# Side-chain swaps in a minibinder against a DUF2442 protein

A surface that mixes oily, polar and charged groups is a demanding partner: a binder has to cover the nonpolar patches without stranding groups that need water or a hydrogen bond. Such a site, mostly strands and loops, lies on this DUF2442 domain-containing protein from Bacteroidota. All structures here are modeled, so every effect on binding is a prediction.

Target: MGLFKDNITVDIDDNYLYLVIDNITYNFELKKISQRLYNANISDKKKFVLSPSKYGIHWFAIDEDLSISALLKMQTDI

Starting minibinder: MFEKKLKKILEEFFKKAKGKSRKERKKLAKEYVKKLKKLIEEQEGESPQELYEKISKIGEKMAKEYKDKAILMLPFRLIGQLEFEGLIEINYNN

The 94-residue starting binder has no reliable placement on the target. It is the first working design, and each swap is made on, and compared with, the working design of the moment.

## Design 1: K69W + F76A

K69W in a binder loop and F76A in helix 4 rank worse together. One ring is added and another removed, but neither version docks convincingly, so contacts cannot explain the drop.

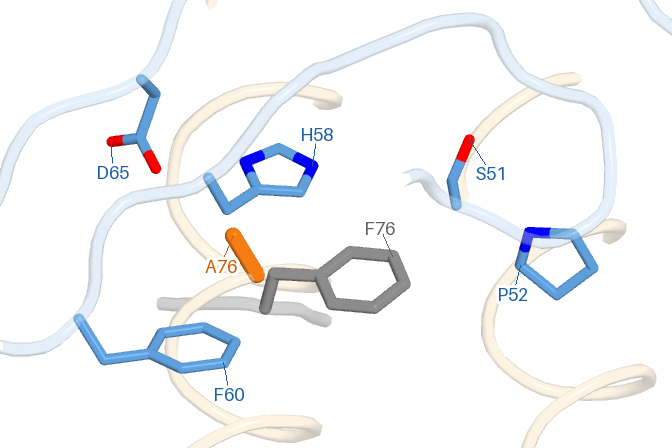
F76A near target His58 and Phe60, with the old side chain gray, the new one orange and target residues blue. Throughout, dashed lines are the polar contacts of just the one model drawn; the description keeps to bonds found in a majority of the models.

## Design 2: E60R + Y92E

The predicted effect of E60R in helix 3 with Y92E in the C-terminal loop is negative. Reversing one charge and introducing another leaves the binding mode unresolved.

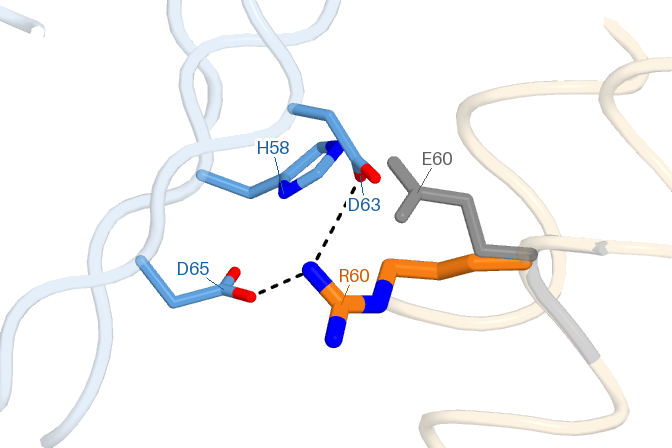
E60R with target His58, Asp63 and Asp65, the old binder overlaid on the new pose.

## Design 3: Y92I + N94S

Two swaps in the terminal loop, Y92I and N94S, are expected to reduce affinity. Both side chains shrink, and there is still no dependable interface to interpret.

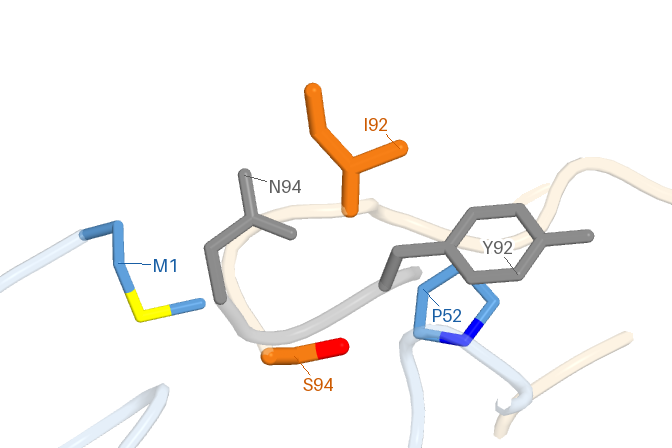
Y92I + N94S with target Met1 and Pro52, the old binder overlaid on the new pose.

## Design 4: R77N + G80W

Putting R77N and G80W into helix 4 ranks worse. The helix loses a positive charge and gains a bulky indole without finding a definite seat.

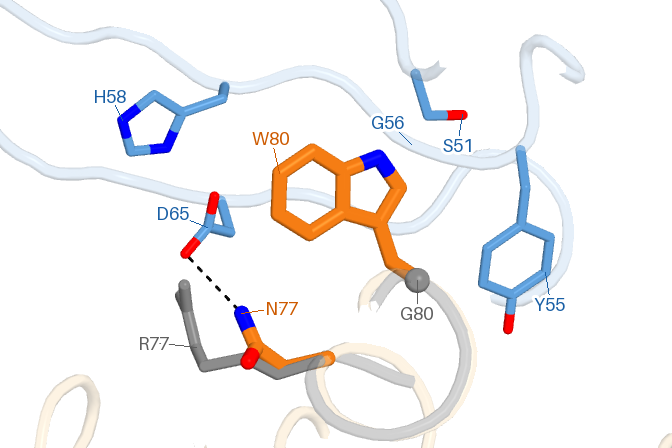
R77N + G80W with target Tyr55, His58 and Asp65, the old binder overlaid on the new pose.

## Design 5: R77Q + Y92R

For R77Q in helix 4 and Y92R in the terminal loop, the predicted effect is negative. Positive charge moves from helix to loop, and placement stays uncertain.

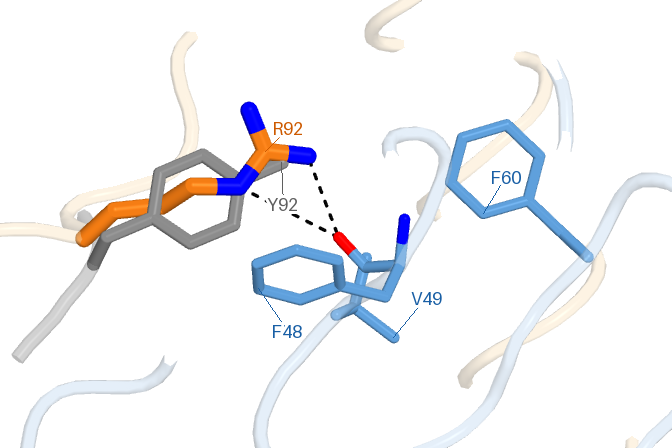
Y92R with target Phe48, Val49 and Phe60, the old binder overlaid on the new pose.

## Design 6: Y52W + E60L

Y52W and E60L, both in helix 3, rank worse. The helix becomes more hydrophobic but forms no trustworthy contacts, and the starting sequence remains the working design.

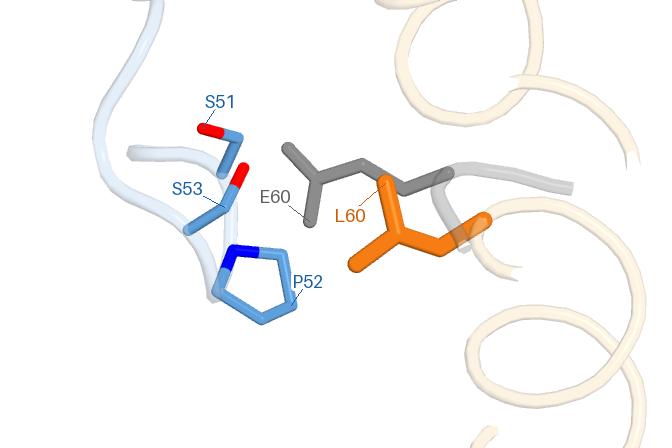
E60L beside target Ser51, Pro52 and Ser53.

## Design 7: M73F

M73F in helix 4 is expected to enhance affinity. Where the methionine version has no settled pose, binder Phe73 lies against target Gly56, His58, Asp65, Leu66 and Ser67. Glycine leaves a strand's backbone exposed, and a flat, rigid ring plausibly covers it better than a flexible chain. This becomes the working design.

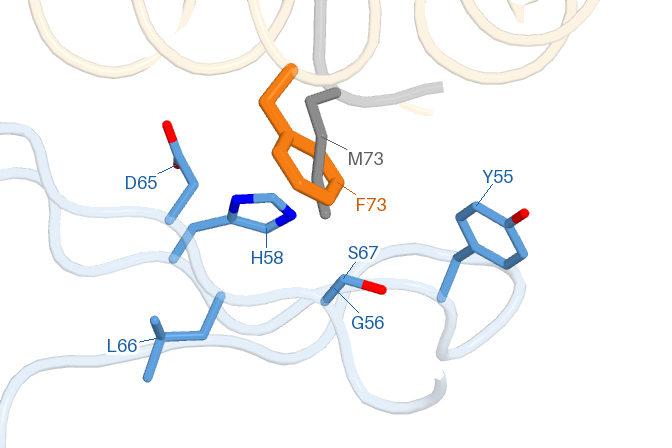
M73F among target Tyr55, Gly56, His58, Asp65, Leu66 and Ser67.

## Design 8: K64R + I79N

K64R in helix 3 with I79N in helix 4 ranks far worse. Beforehand, binder Lys64 rests on target Tyr55 and binder Ile79 on target Phe60; afterward, the pose is unreliable. Arginine keeps the charge, so a polar amide facing a phenyl ring is the likelier problem, though the pair cannot prove it.

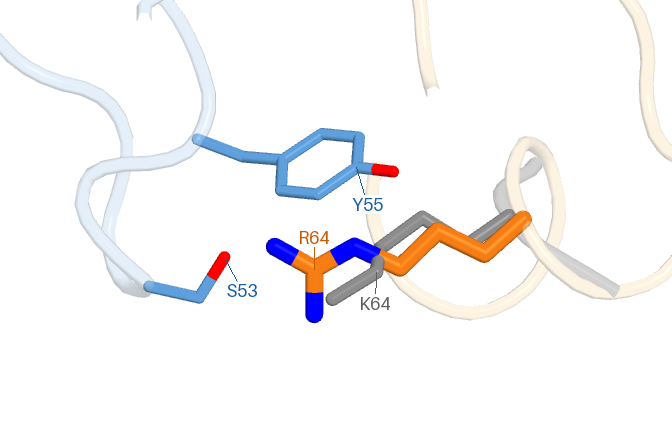
K64R near target Ser53 and Tyr55, the variant overlaid on the earlier pose.

## Design 9: F76Y

F76Y in helix 4 is expected to reduce affinity. Binder Phe76 nestles among target Ser51, Pro52, His58 and Phe60, whereas the tyrosine version has no clear docking. Only a hydroxyl is added, suggesting that this spot lacks room or a hydrogen-bond partner for it.

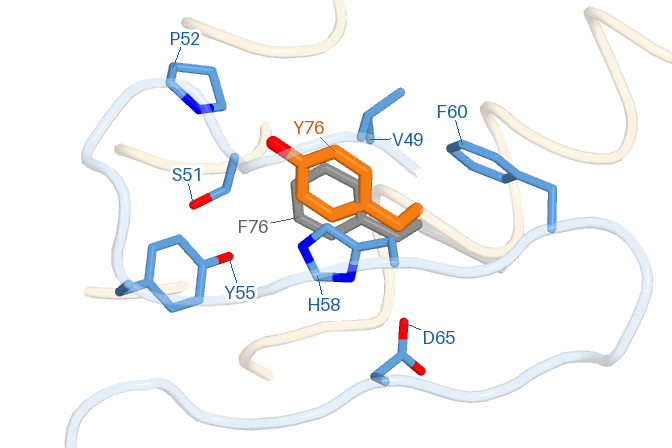
F76Y with target Val49, Ser51, Pro52, His58 and Phe60.

## Design 10: I90W + N93L

The predicted effect of I90W and N93L in the terminal loop is strongly negative. Binder Ile90 touches target Phe60, while binder Asn93 has no persistent partner. With both replaced, the pose becomes doubtful. Tryptophan may crowd the target ring, but leucine could also disturb the loop.

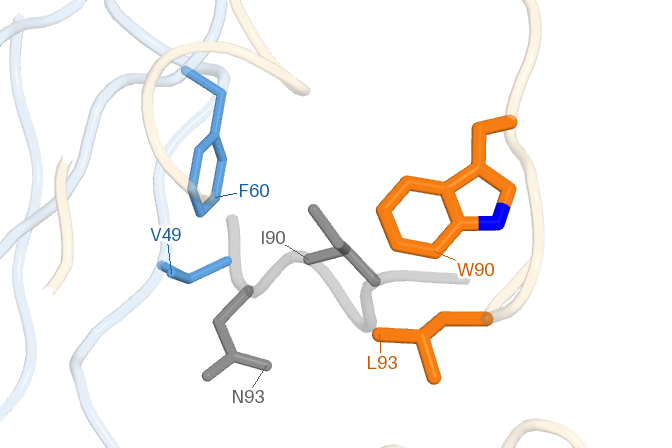
I90W + N93L near target Val49 and Phe60, the variant overlaid on the earlier pose.

## Design 11: E53Y + R77Q

E53Y in helix 3 with R77Q in helix 4 ranks better. Binder position 53 has no steady contact either way. Binder Arg77 only grazes target Asp63 and Asp65, but Gln77 hydrogen-bonds to Asp63. Binder Arg22 gains a salt bridge to that aspartate and contact with target Arg36, while binder Phe76 leaves target Pro52.

The shorter glutamine may let Arg22 share the acid, although neither swap is isolated. R77Q also appears in design 5, with a different partner and no established pose. Both swaps join the working design.

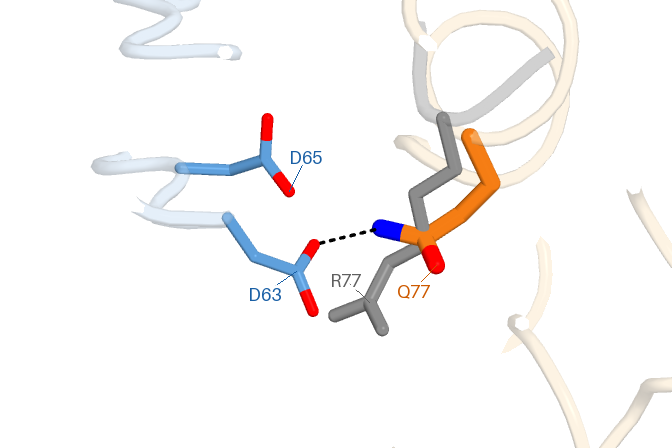
R77Q beside target Asp63 and Asp65.

## Design 12: E60Y + F73T

Combining E60Y in helix 3 and F73T in helix 4 is expected to reduce affinity sharply. Binder Glu60 hydrogen-bonds to target Ser51 and Ser53, and binder Phe73 covers target Gly56 and its neighbors. Removing both carboxylate and phenyl ring leaves no credible pose, and either loss could be responsible.

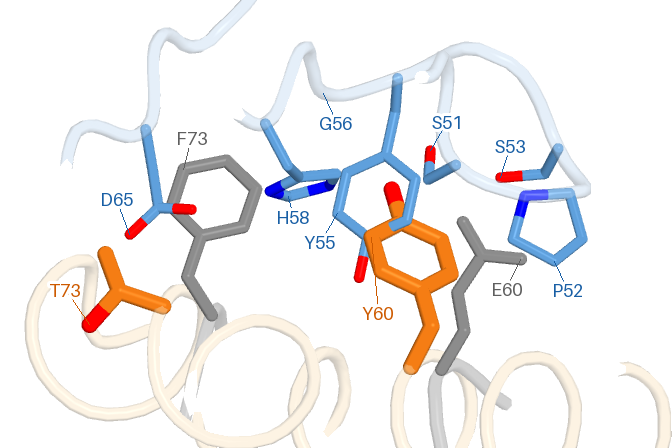
E60Y + F73T with target Ser51, Ser53, Gly56 and His58, the variant overlaid on the earlier pose.

## Design 13: F73Y + G80H

F73Y and G80H in helix 4 rank far worse. In the working design, binder Phe73 sits over target Gly56 and His58, and binder Gly80 just brushes target Phe60. The variant has no secure placement. A buried hydroxyl or crowding by histidine could each account for that.

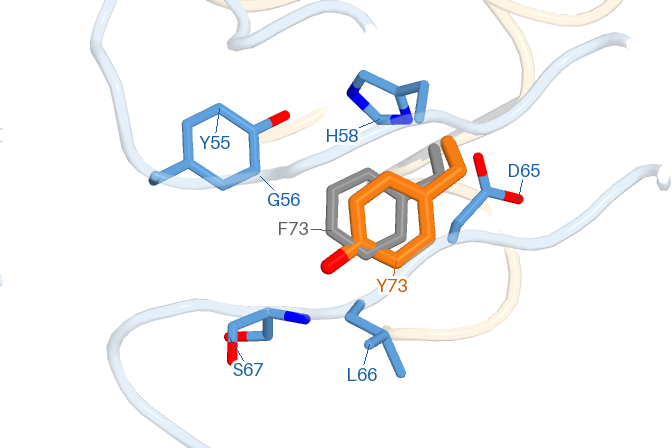
F73Y with target Tyr55, Gly56, His58 and Asp65.

## Design 14: K64R + N93S

For K64R in helix 3 and N93S in the terminal loop, the predicted effect is positive. Binder Arg64 keeps lysine's contact with target Tyr55, and its longer side chain adds a hydrogen bond to target Ser53. By now binder Asn93 has a backbone-to-backbone hydrogen bond with target Phe48. Ser93 retains it, packs against that residue and bonds to the backbone of target Leu50, as suits a small hydroxyl at a strand edge.

Both swaps are kept, and either may contribute. Tolerance of arginine here points toward I79N as the liability in design 8.

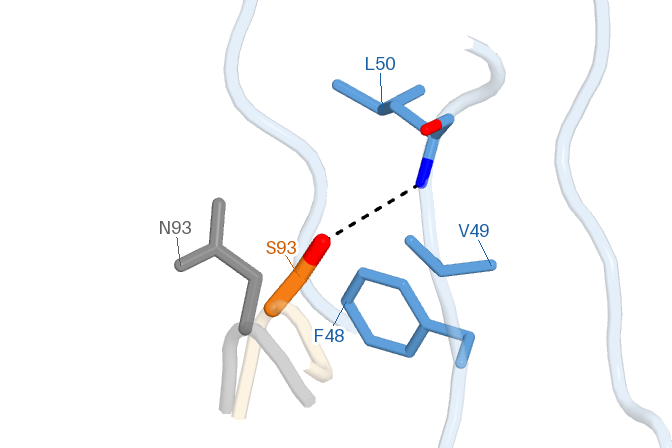
N93S alongside target Phe48, Val49 and Leu50.

## Design 15: S56D + I90M

S56D in helix 3 plus I90M in the terminal loop is expected to reduce affinity greatly. Binder Ser56 contacts target Pro52, and binder Ile90 contacts target Val49 and Phe60, but the variant no longer docks reliably. Charge beside proline may be costly, as may trading a compact branched side chain for a flexible one.

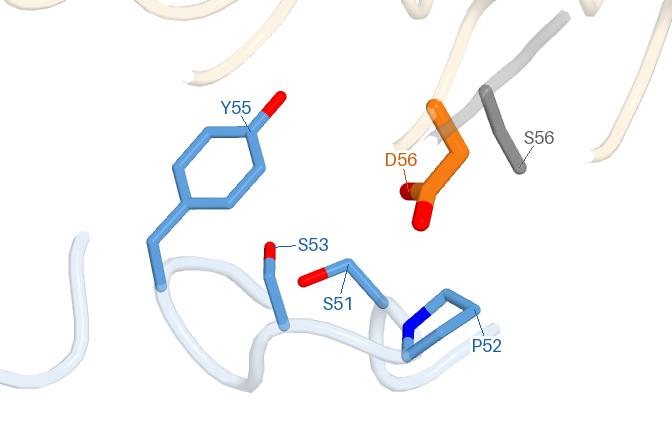
S56D near target Ser51, Pro52, Ser53 and Tyr55.

## Design 16: Y53M + E60D

Y53M and E60D in helix 3 rank better. Binder Tyr53 skims target Pro52, while Met53 has no lasting contact. Binder Asp60 gives up glutamate's hydrogen bond to target Ser51, keeps those to the side chain and backbone of Ser53, adds one to Tyr55, and packs against Pro52 and Tyr55 as well as Ser53.

Elsewhere, the backbone of binder Leu72 bonds to target Tyr55, and binder Arg22 gains a salt bridge with target Glu64. Binder Phe73 exchanges target His58 and Leu66 for Tyr55, and binder Ser56 loosens from target Pro52. The shorter acid may fit this loop more snugly, though Y53M could contribute. Both swaps carry forward.

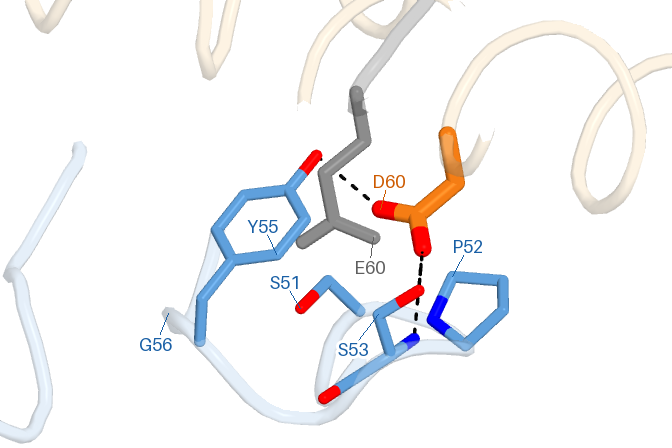
E60D with target Ser51, Pro52, Ser53, Tyr55 and Gly56.

## Design 17: R22W + D60P

R22W in helix 2 with D60P in helix 3 has a strongly negative predicted effect. Binder Arg22 forms salt bridges with target Asp63 and Glu64, despite the like charge of nearby target Arg36, and binder Asp60 bonds to target Ser53 and Tyr55. The replacements cannot reproduce these links, and proline may kink the helix. No convincing pose remains.

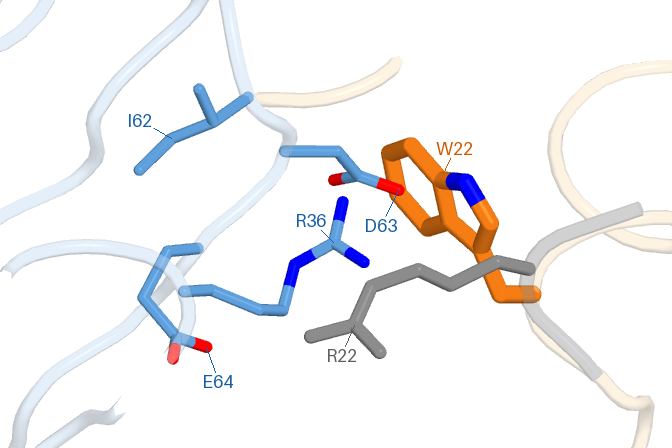
R22W with target Arg36, Ile62, Asp63 and Glu64, the variant overlaid on the earlier pose.

## Design 18: Y52W + S56W

Y52W and S56W in helix 3 rank far worse. Binder Tyr52 lightly touches target Val49, while Trp52 has no stable partner. Binder Trp56 packs against target Val49 and Pro52, where serine only grazes the proline. Binder Arg22 leaves target Arg36 and Glu64 for Asp65, binder Lys26 pairs with target Asp63, and binder Ser93 loses target Val49. The added bulk may shift the binder, but these exchanges do not clearly explain so large a drop.

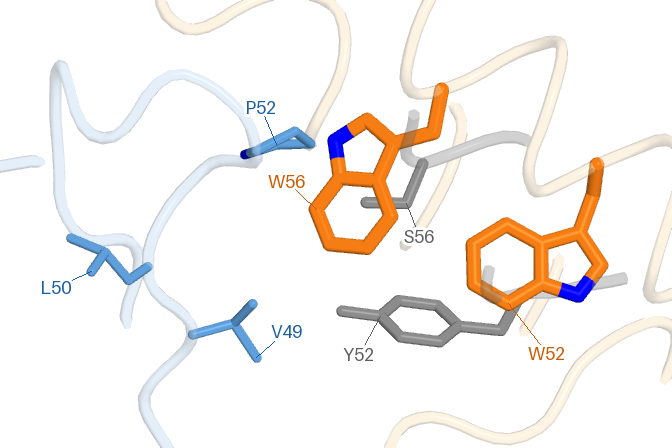
Y52W + S56W with target Val49, Leu50 and Pro52.

## What the target wants from a binder

Design 16 is the best overall, ranking far better than the start with a confidently modeled interface. Its net swaps are E53M + E60D + K64R + M73F + R77Q + N93S.

Final sequence: MFEKKLKKILEEFFKKAKGKSRKERKKLAKEYVKKLKKLIEEQEGESPQELYMKISKIGDKMAREYKDKAILFLPFQLIGQLEFEGLIEINYSN

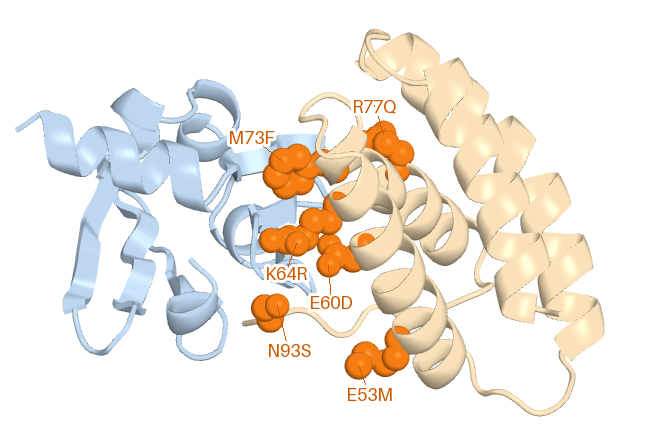
The final complex, with the target pale blue, the binder pale orange and side chains that differ from the start as orange spheres.

The predictions favor a nonpolar center, with the best evidence, from single swaps, for phenylalanine at binder positions 73 and 76. The first covers target Tyr55, Gly56 and Asp65; the second meets target Val49, Ser51, His58 and Phe60. Binder Ile79, Ile90 and Tyr92 also surround target Phe60.

Around that center, the models favor matched polar groups. Binder Asp60 and Arg64 engage the loop carrying target Ser53 and Tyr55. Binder Arg22 and Arg25 offer positive charge, and Gln77 an amide, to target Asp63, with Arg22 also reaching target Glu64. A small serine at binder position 93 suits the backbone of target Phe48 and Leu50.

The clearest thing to avoid is a hydroxyl on the ring at binder position 76. Paired swaps argue more tentatively against polar replacements at binder positions 73 and 79, replacing Ile90, enlarging Ser56 or Gly80, and removing the charges at 22 and 60. Extra bulk alone does not improve predicted affinity here; side chains sized and matched to their partners fare best.